# Mutational analysis of a minibinder against dihydroorotate dehydrogenase

The target is dihydroorotate dehydrogenase from Rhodobacterales.

Target sequence: MIIYKILRADEWAYLRDNGKSKGAPIDIEDGYIHFSTAETIVETANKYFKNEDDLMLLAFNDADFGKNLIYEKSRGNQLFPHLYEELNLDDALWIKPLPSKGNSHVFPKDLQ

Starting binder sequence: RSEEERLREEARKEYQKARDLVIYFKRSDDPIYKMMYEELSKLIELGASGDERLFMEGYGRLKAAFEILREYLRENQQQ

The two are predicted to dock like this:
């Protein structure tokens, strides 16, 4: 299944420059990287990234992480993918800007 | 392996978390991140002193700082 990460400009710059990252500050604090699914990403963007520009959207295949990716209950009693290892840039399927538009963002049309 | 050795290993992990976080906080305009940068930087230095008492004191203070930071991040940052 394809899973998604939204990164702020400084978080993306770190991953781009180092090839690997422990994630955003919330990920470092919690001890695992938070991902979204196609079903949750729009709500996540609207709730936590409202009116933010310079965002990057990264896609990954959950199968590439093996046992280190665990689906756990979080917001709204929904299951969210959590990664218990560093994020590697080379694992990204694609990387695209996530531009703001009004009170939302413009997502790629074929999120799976 | 003694309980003291386990506690020191746990403390080292928390100090590393602090070092990872200050990378992002150093140049931030967010007032909370600025405050955390200064507090975590002091505690990192305390933990690097070579004094076991100061190392464990710093660990205790790191845990308190992380509780405040975690609350802020969950209210104002994404999952």
């Amino acid at each position: 299944m394809i899973i998604y990460k939204i990164l702020r400009a400084d978080e993306w710059a770190y991953l781009r420059d180092n090839g690997k990252s422990k994630g955003a500050p919330i990920d470092i604090e919690d001890g695992y990287i938070h991902f979204s699914t196609a079903e949750t990403i729009v709500e996540t963007a609207n709730k936590y990234f409202k009116n933010e520009d310079d965002l990057m959207l990264l896609a990954f295949n959950d199968a590439d992480f093996g046992k280190n990716l665990i689906y756990e209950k979080s917001r709204g009693n929904q299951l969210f993918p959590h990664l218990y290892e560093e994020l590697n840039l080379d694992d990204a399927l694609w990387i695209k800007p996530l531009p703001s538009k009004g009170n939302s963002h413009v997502f790629p049309k074929d999120l799976q | 392996r003694s309980e003291e050795e386990r506690l020191r290993e746990e403390a080292r992990k928390e100090y590393q978390k602090a070092r990872d976080l200050v990378i992002y906080f150093k140049r931030s305009d967010d007032p909370i991140y600025k405050m955390m940068y200064e507090e975590l930087s002091k505690l990192i230095e305390l933990g690097a002193s070579g004094d076991e008492r100061l190392f464990m004191e710093g660990y205790g203070r790191l845990k308190a700082a992380f509780e405040i930071l975690r609350e802020y991040l969950r209210e104002n940052q994404q999952q």

All structures here are computed rather than measured, as is every outcome, which rests on how a structure prediction model scores the interface.

1. The first round mutates binder lysine 17 to arginine, tyrosine 24 to histidine and glutamine 77 to histidine, giving a poorer predicted binder than the starting design, which remains the reference. Arg17 keeps a hydrogen bond to the backbone of target Glu29 and adds another at Ile28. Tyr24 lies against target Asp10, Glu11, Tyr14, Pro25 and Ile28, whereas the smaller His24 retains only Tyr14 and Pro25. His77 gives up the hydrogen bond to target Arg8. Either histidine could be responsible, but the mutations are not tested separately.

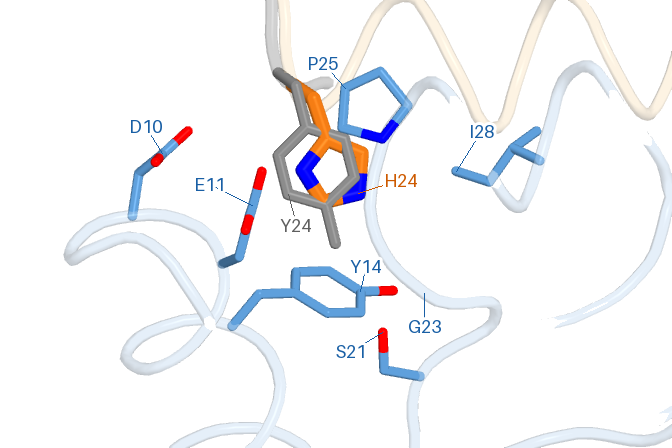
Tyrosine 24 (gray) to histidine (orange), with target residues including Asp10, Glu11, Tyr14, Pro25 and Ile28 in blue. In every panel, a dashed line is a polar contact in that particular model; the text goes by what most predictions agree on, which may be fewer bonds.

2. Changing isoleucine 23 to serine, in the binder's first helix, is predicted to diminish binding. Ile23 rests against target Tyr14, which serine scarcely reaches. A small polar side chain is probably a poor substitute for a hydrophobic one beside this aromatic ring.

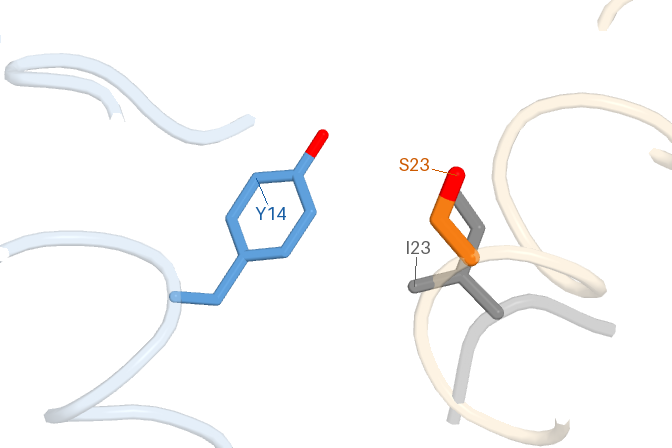
Isoleucine 23 to serine, shown with target Tyr14.

3. At the binder's C-terminus, glutamine 79 to serine is predicted to be tolerated, and the reference is unchanged. Gln79 only grazes target His34, Tyr48, Ser74 and Arg75, and serine keeps a faint contact with His34. In this design the glutamine appears to have little to lose.

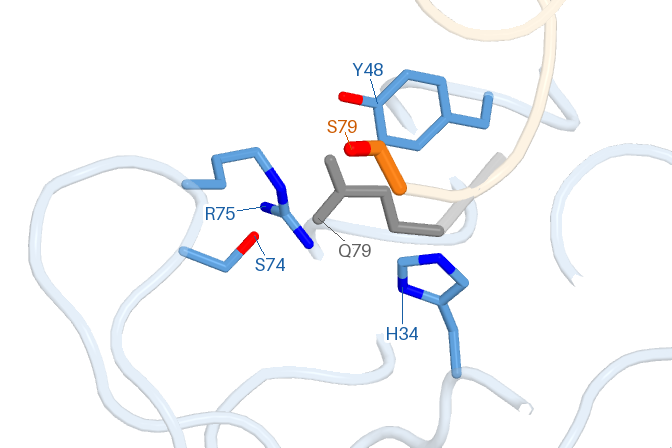
Glutamine 79 to serine, with target His34, Tyr48, Ser74 and Arg75.

4. Mutating glutamine 77 to asparagine, in the binder's C-terminal loop, leaves the design about equal by the score, so it is not retained. The shorter amide still hydrogen-bonds to target Arg8 and also meets target Ile26. Conserved chemistry may explain the tolerance, and the added contact brings no evident benefit.

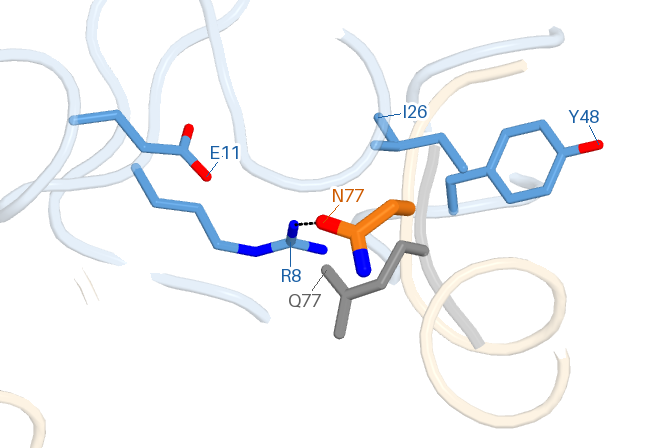
Glutamine 77 to asparagine, with target Arg8, Glu11, Ile26 and Tyr48.

5. The mutation of tyrosine 24 to lysine is predicted to be severely damaging. In the reference, this first-helix ring covers the target patch around Tyr14, Pro25 and Ile28, but with lysine the binder cannot be placed reliably. Although target Asp10 and Glu11 might seem to invite a positive charge, a flexible, charged chain apparently cannot replace the broad aromatic surface.

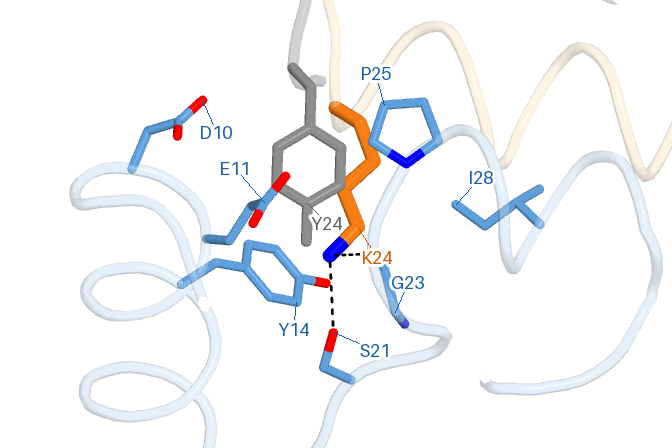
Tyrosine 24 to lysine, with target residues including Asp10, Glu11, Tyr14 and Pro25.

6. With glutamine 79 to leucine, the design is predicted to bind worse. Leu79 makes firmer contact with target His34, but binder Gln77 loses its hydrogen bond to target Arg8. A hydrophobic last residue may draw the loop into a less favorable arrangement.

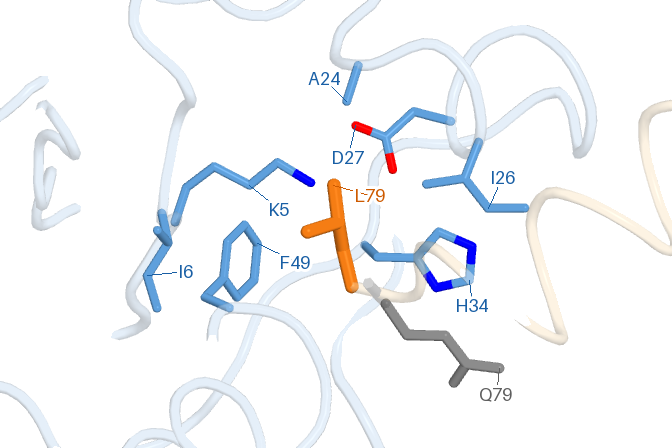
Glutamine 79 to leucine, with target residues including Lys5, Ile26, His34 and Phe49.

7. This round combines phenylalanine 66 to glutamate, leucine 73 to asparagine and glutamine 79 to serine, and is far inferior by the score. No dependable model of the complex emerges. In the reference's third helix, Leu73 sits against target Pro25, Ile26 and Glu29, while Phe66 brushes Glu29. Since Ser79 alone is tolerated, suspicion falls on the loss of leucine's hydrophobic contact, on a new negative charge near target Glu29, or on both.

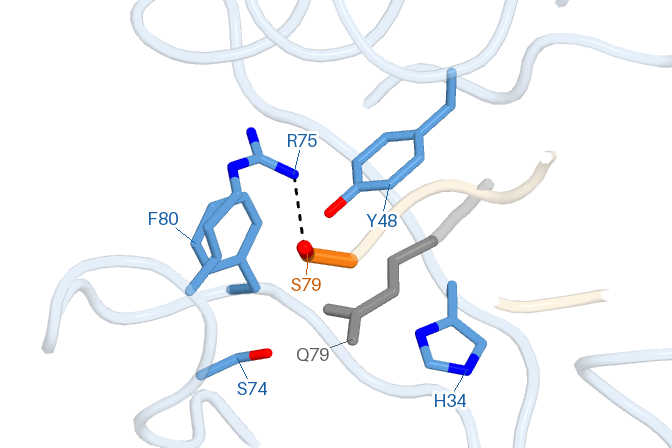
Glutamine 79 to serine, with target His34, Tyr48, Ser74, Arg75 and Phe80.

8. Changing tyrosine 24 to phenylalanine is predicted to boost binding, and this design becomes the reference. The ring keeps its contacts with target Asp10, Glu11, Tyr14, Pro25 and Ile28, losing only the hydrogen bond to the backbone of target Gly23. The ring therefore seems to be what matters. A partly buried hydroxyl must shed water, and its hydrogen bond may not repay that cost here.

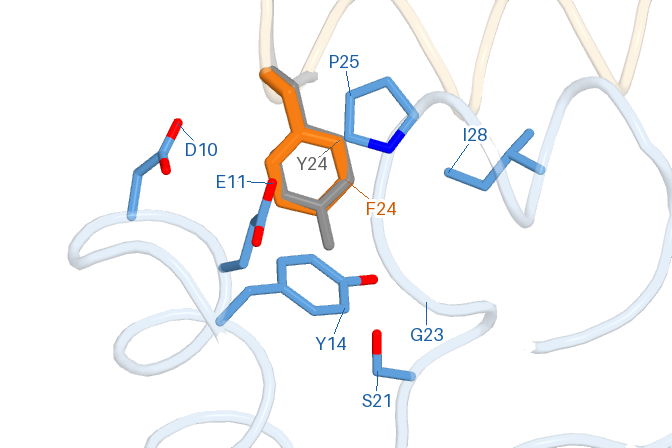
Tyrosine 24 to phenylalanine, with target residues including Tyr14, Gly23, Pro25 and Ile28.

9. Mutating aspartate 20 to phenylalanine, in the first helix, yields a much poorer predicted binder. Asp20 forms a salt bridge with target Lys22 and lies against target Ile28, whereas the variant has no trustworthy placement. Phenylalanine cannot pair with the lysine's charge and may also be too bulky for the site.

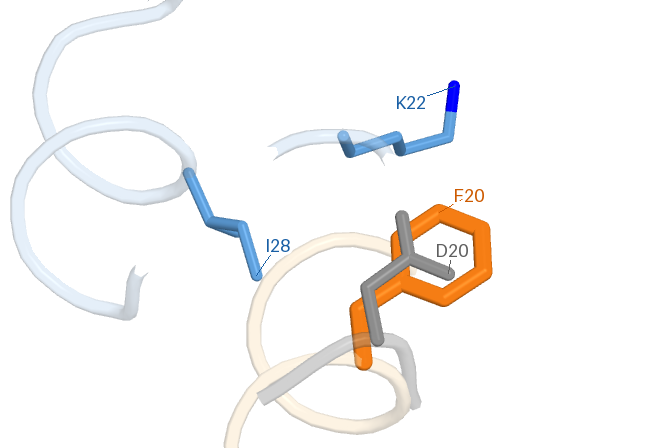
Aspartate 20 to phenylalanine, with target Lys22 and Ile28.

10. Together, phenylalanine 24 to tyrosine, methionine 36 to alanine and glutamine 78 to glycine are predicted to be damaging. Tyr24 recovers its hydrogen bond to target Gly23, and binder Lys17 gains contact with target Ile28. Position 36, in the second helix, has no lasting contact with the target either way, while Gly78 largely lets go of target Tyr48. Reversing round 8 is a plausible cause, though the other mutations may contribute.

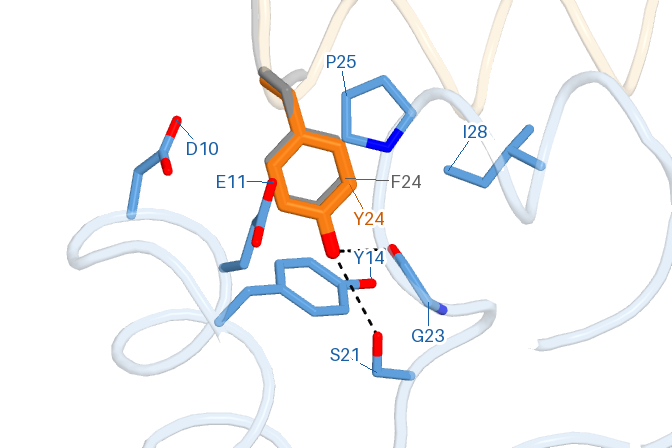
Phenylalanine 24 to tyrosine, with target residues including Tyr14, Gly23 and Pro25.

11. A design carrying isoleucine 23 to arginine, phenylalanine 66 to leucine and glutamine 79 to lysine is inferior by the score. Arg23 exchanges contact with target Tyr14 for a position near the like-charged target Lys22. Leu66 meets target Glu29, but Lys79 abandons target Ile26 and Phe49, which Gln79 contacts in the current reference. The binder also shifts: its Arg70 gains a salt bridge to target Asp30, while its Phe24 and Leu73 leave target Ile28 and Glu29, respectively. Repulsion and lost packing may together outweigh the gains.

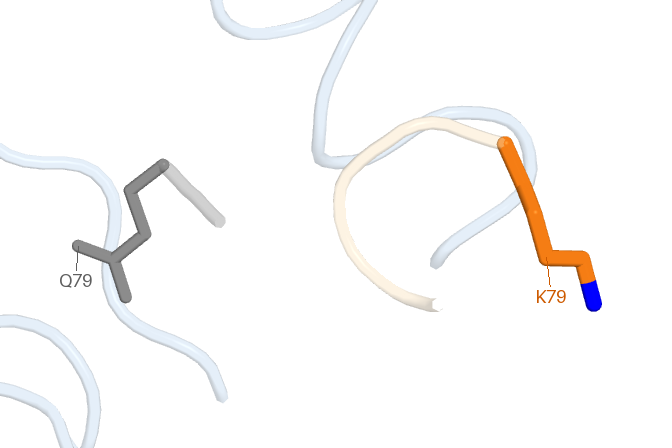
Glutamine 79 to lysine, with the earlier binder superposed on the new pose and no target residue near enough to draw.

12. In the third helix, arginine 74 to lysine is predicted to bind about as well as the reference, which is kept. Arg74 forms a salt bridge with target Asp30, whereas Lys74 merely skims target Ile26 and Tyr48. This bridge seems dispensable, at least while the position stays positively charged.

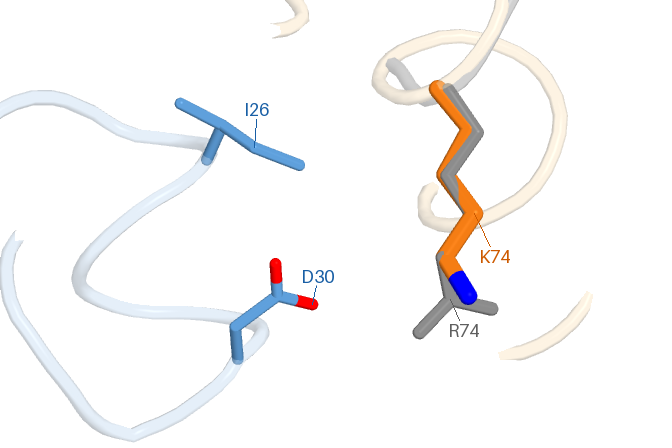
Arginine 74 to lysine, with target Ile26 and Asp30.

13. The mutation of glutamine 79 to phenylalanine is predicted to diminish binding. The new ring trades target Ile26 and Phe49 for His34, Thr44, Tyr48 and Phe80, a largely aromatic group that might be expected to suit it. As with leucine, however, binder Gln77 loses its hydrogen bond to target Arg8, suggesting that the new packing comes at the expense of the loop's overall fit.

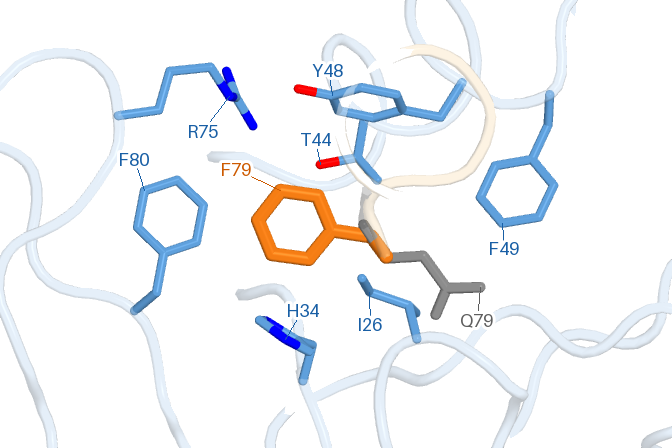
Glutamine 79 to phenylalanine, with target residues including His34, Thr44, Tyr48 and Phe80.

14. With lysine 17 to tryptophan, the design is predicted to bind far worse. Lys17, in the first helix, runs alongside target Glu29 and hydrogen-bonds to its backbone, but the variant cannot be positioned with any certainty. A large, rigid, neutral ring probably suits this acidic spot less well than a slender, positive side chain.

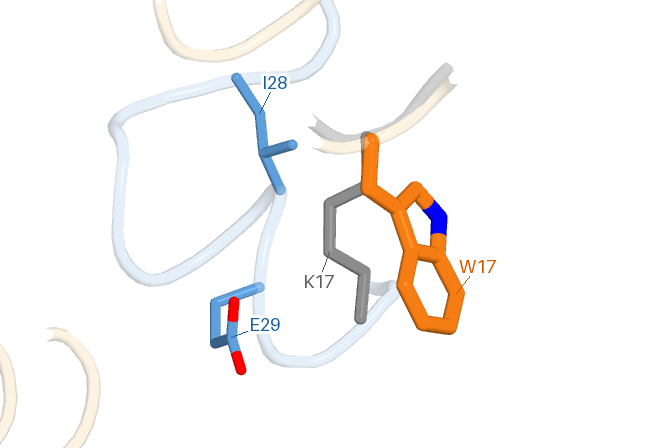
Lysine 17 to tryptophan, with target Ile28 and Glu29.

15. Changing asparagine 76 to methionine, at the end of the third helix, gives a poorer predicted binder. Both side chains make only glancing contact with target Tyr48, so the local contacts do not explain the result. Elsewhere, binder Tyr33 loses contact with target Pro25, which may indicate an indirect effect.

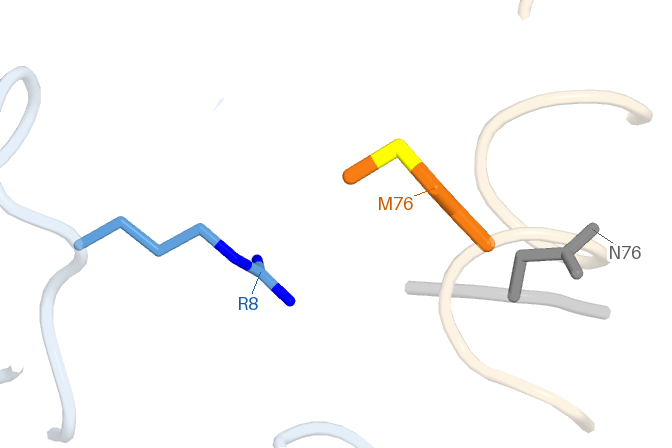
Asparagine 76 to methionine, with target Arg8.

16. The combination of arginine 1 to methionine, glutamate 38 to alanine and glutamine 78 to glycine is superior by the score, and all three enter the reference. Binder positions 1 and 38 have no persistent target contact before or after. Gln78 leans on target Tyr48, whereas Gly78 only brushes Tyr48 and Phe49. These contacts do not account for the gain. Glycine may free the loop and alanine may stabilize the second helix, but no mutation is isolated, and Gly78 also appears in the inferior design of round 10.

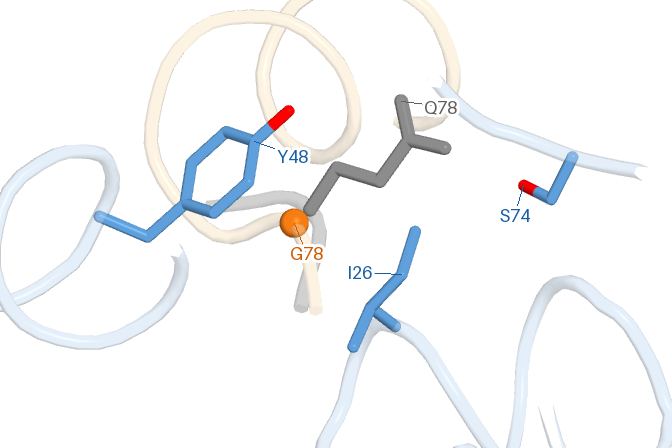
Glutamine 78 to glycine, with target Ile26, Tyr48 and Ser74.

17. Mutating glutamine 77 to tyrosine is predicted to be advantageous, and it is carried forward. The hydrogen bond to target Arg8 gives way to packing against the same residue, and binder Gln79 gains contact with target Ile26. Aromatic rings often pair well with arginine's flat, charged group, which may help seat the loop. The hydrogen bond is apparently unnecessary when a suitable contact replaces it.

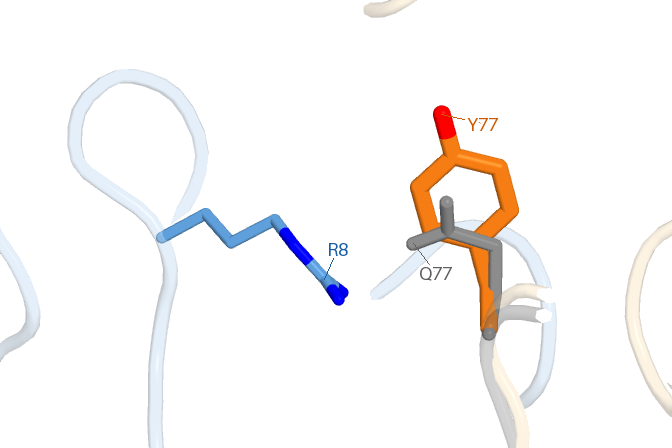
Glutamine 77 to tyrosine, with target Arg8.

18. This round introduces isoleucine 23 to valine, arginine 70 to tyrosine and glycine 78 to isoleucine, and is predicted to diminish binding greatly. Val23 preserves contact with target Tyr14. Tyr70 lies against target Ile26 and Glu29 but forfeits arginine's salt bridge to Glu29. Ile78 reaches target Ile26 and Tyr48, while binder Gln79 loses Ile26 and His34, and binder Arg74 loses its bridge to target Asp30. Lost charge pairing and a crowded loop are both plausible causes and cannot be separated here.

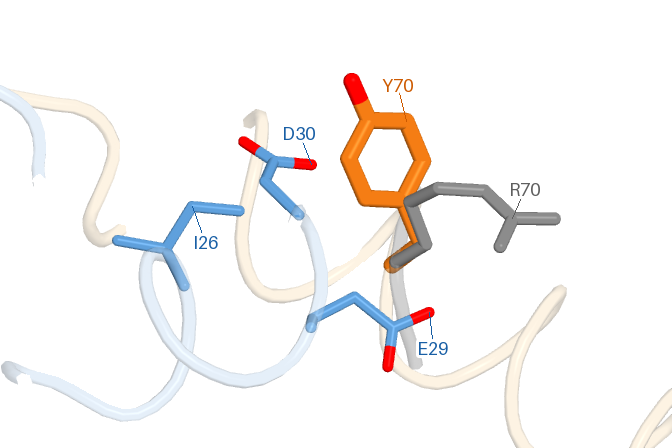
Arginine 70 to tyrosine, with target Ile26, Glu29 and Asp30.

19. Applied to the current reference, glutamine 79 to leucine is predicted to be severely damaging. Gln79 now hydrogen-bonds to target Lys5, makes a backbone hydrogen bond with target Arg75, and nestles against target Ile26, His34 and Phe49. Leucine keeps only His34, and binder Tyr33 comes away from target Pro25. The penalty exceeds that of round 6, probably because the glutamine has since acquired interactions that leucine does not reproduce.

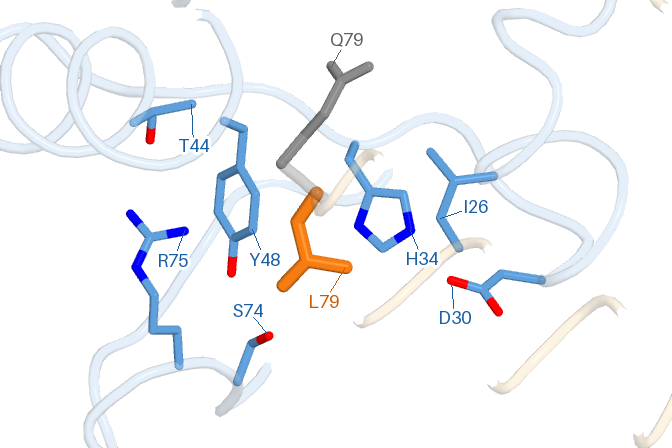
Glutamine 79 to leucine, with target residues including Ile26, His34, Tyr48 and Arg75.

The best design is that of round 17, which is far superior to the start by the score and has a confidently predicted interface. It carries arginine 1 to methionine, tyrosine 24 to phenylalanine, glutamate 38 to alanine, glutamine 77 to tyrosine and glutamine 78 to glycine.

Final binder sequence: MSEEERLREEARKEYQKARDLVIFFKRSDDPIYKMMYAELSKLIELGASGDERLFMEGYGRLKAAFEILREYLRENYGQ

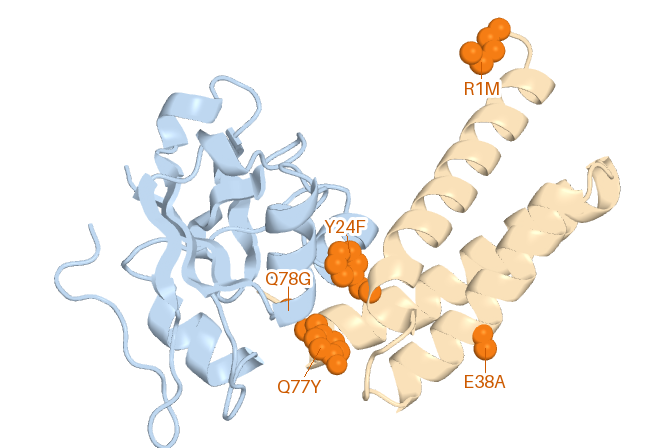
The final complex, with the target in pale blue, the binder in pale orange and side chains that differ from the start as orange spheres.

The predictions favor a hydrophobic center over target Tyr14, Pro25, Ile26 and Ile28, supplied by binder Leu21, Ile23, Phe24, Phe25, Tyr33 and Leu73. Position 24 does best with a plain aromatic ring, and position 23 prefers isoleucine to a small polar residue. Around this center they favor complementary charges, with binder Asp20 facing target Lys22, and binder Lys17 and Arg70 facing target Glu29. The evidence for Arg70 and Leu73 comes only from combined mutations, and Leu21, Phe25 and Tyr33 are not varied. Position 74 accepts arginine or lysine.

In the binder's C-terminal loop, the predictions favor tyrosine at 77 against target Arg8 and glutamine at 79 to hydrogen-bond with target Lys5, with a glycine between them whose own contribution is unresolved. They argue against bulky aromatics at 17 and 20, lysine at 24, methionine at 76 and large hydrophobic residues at 79, even where the last add packing.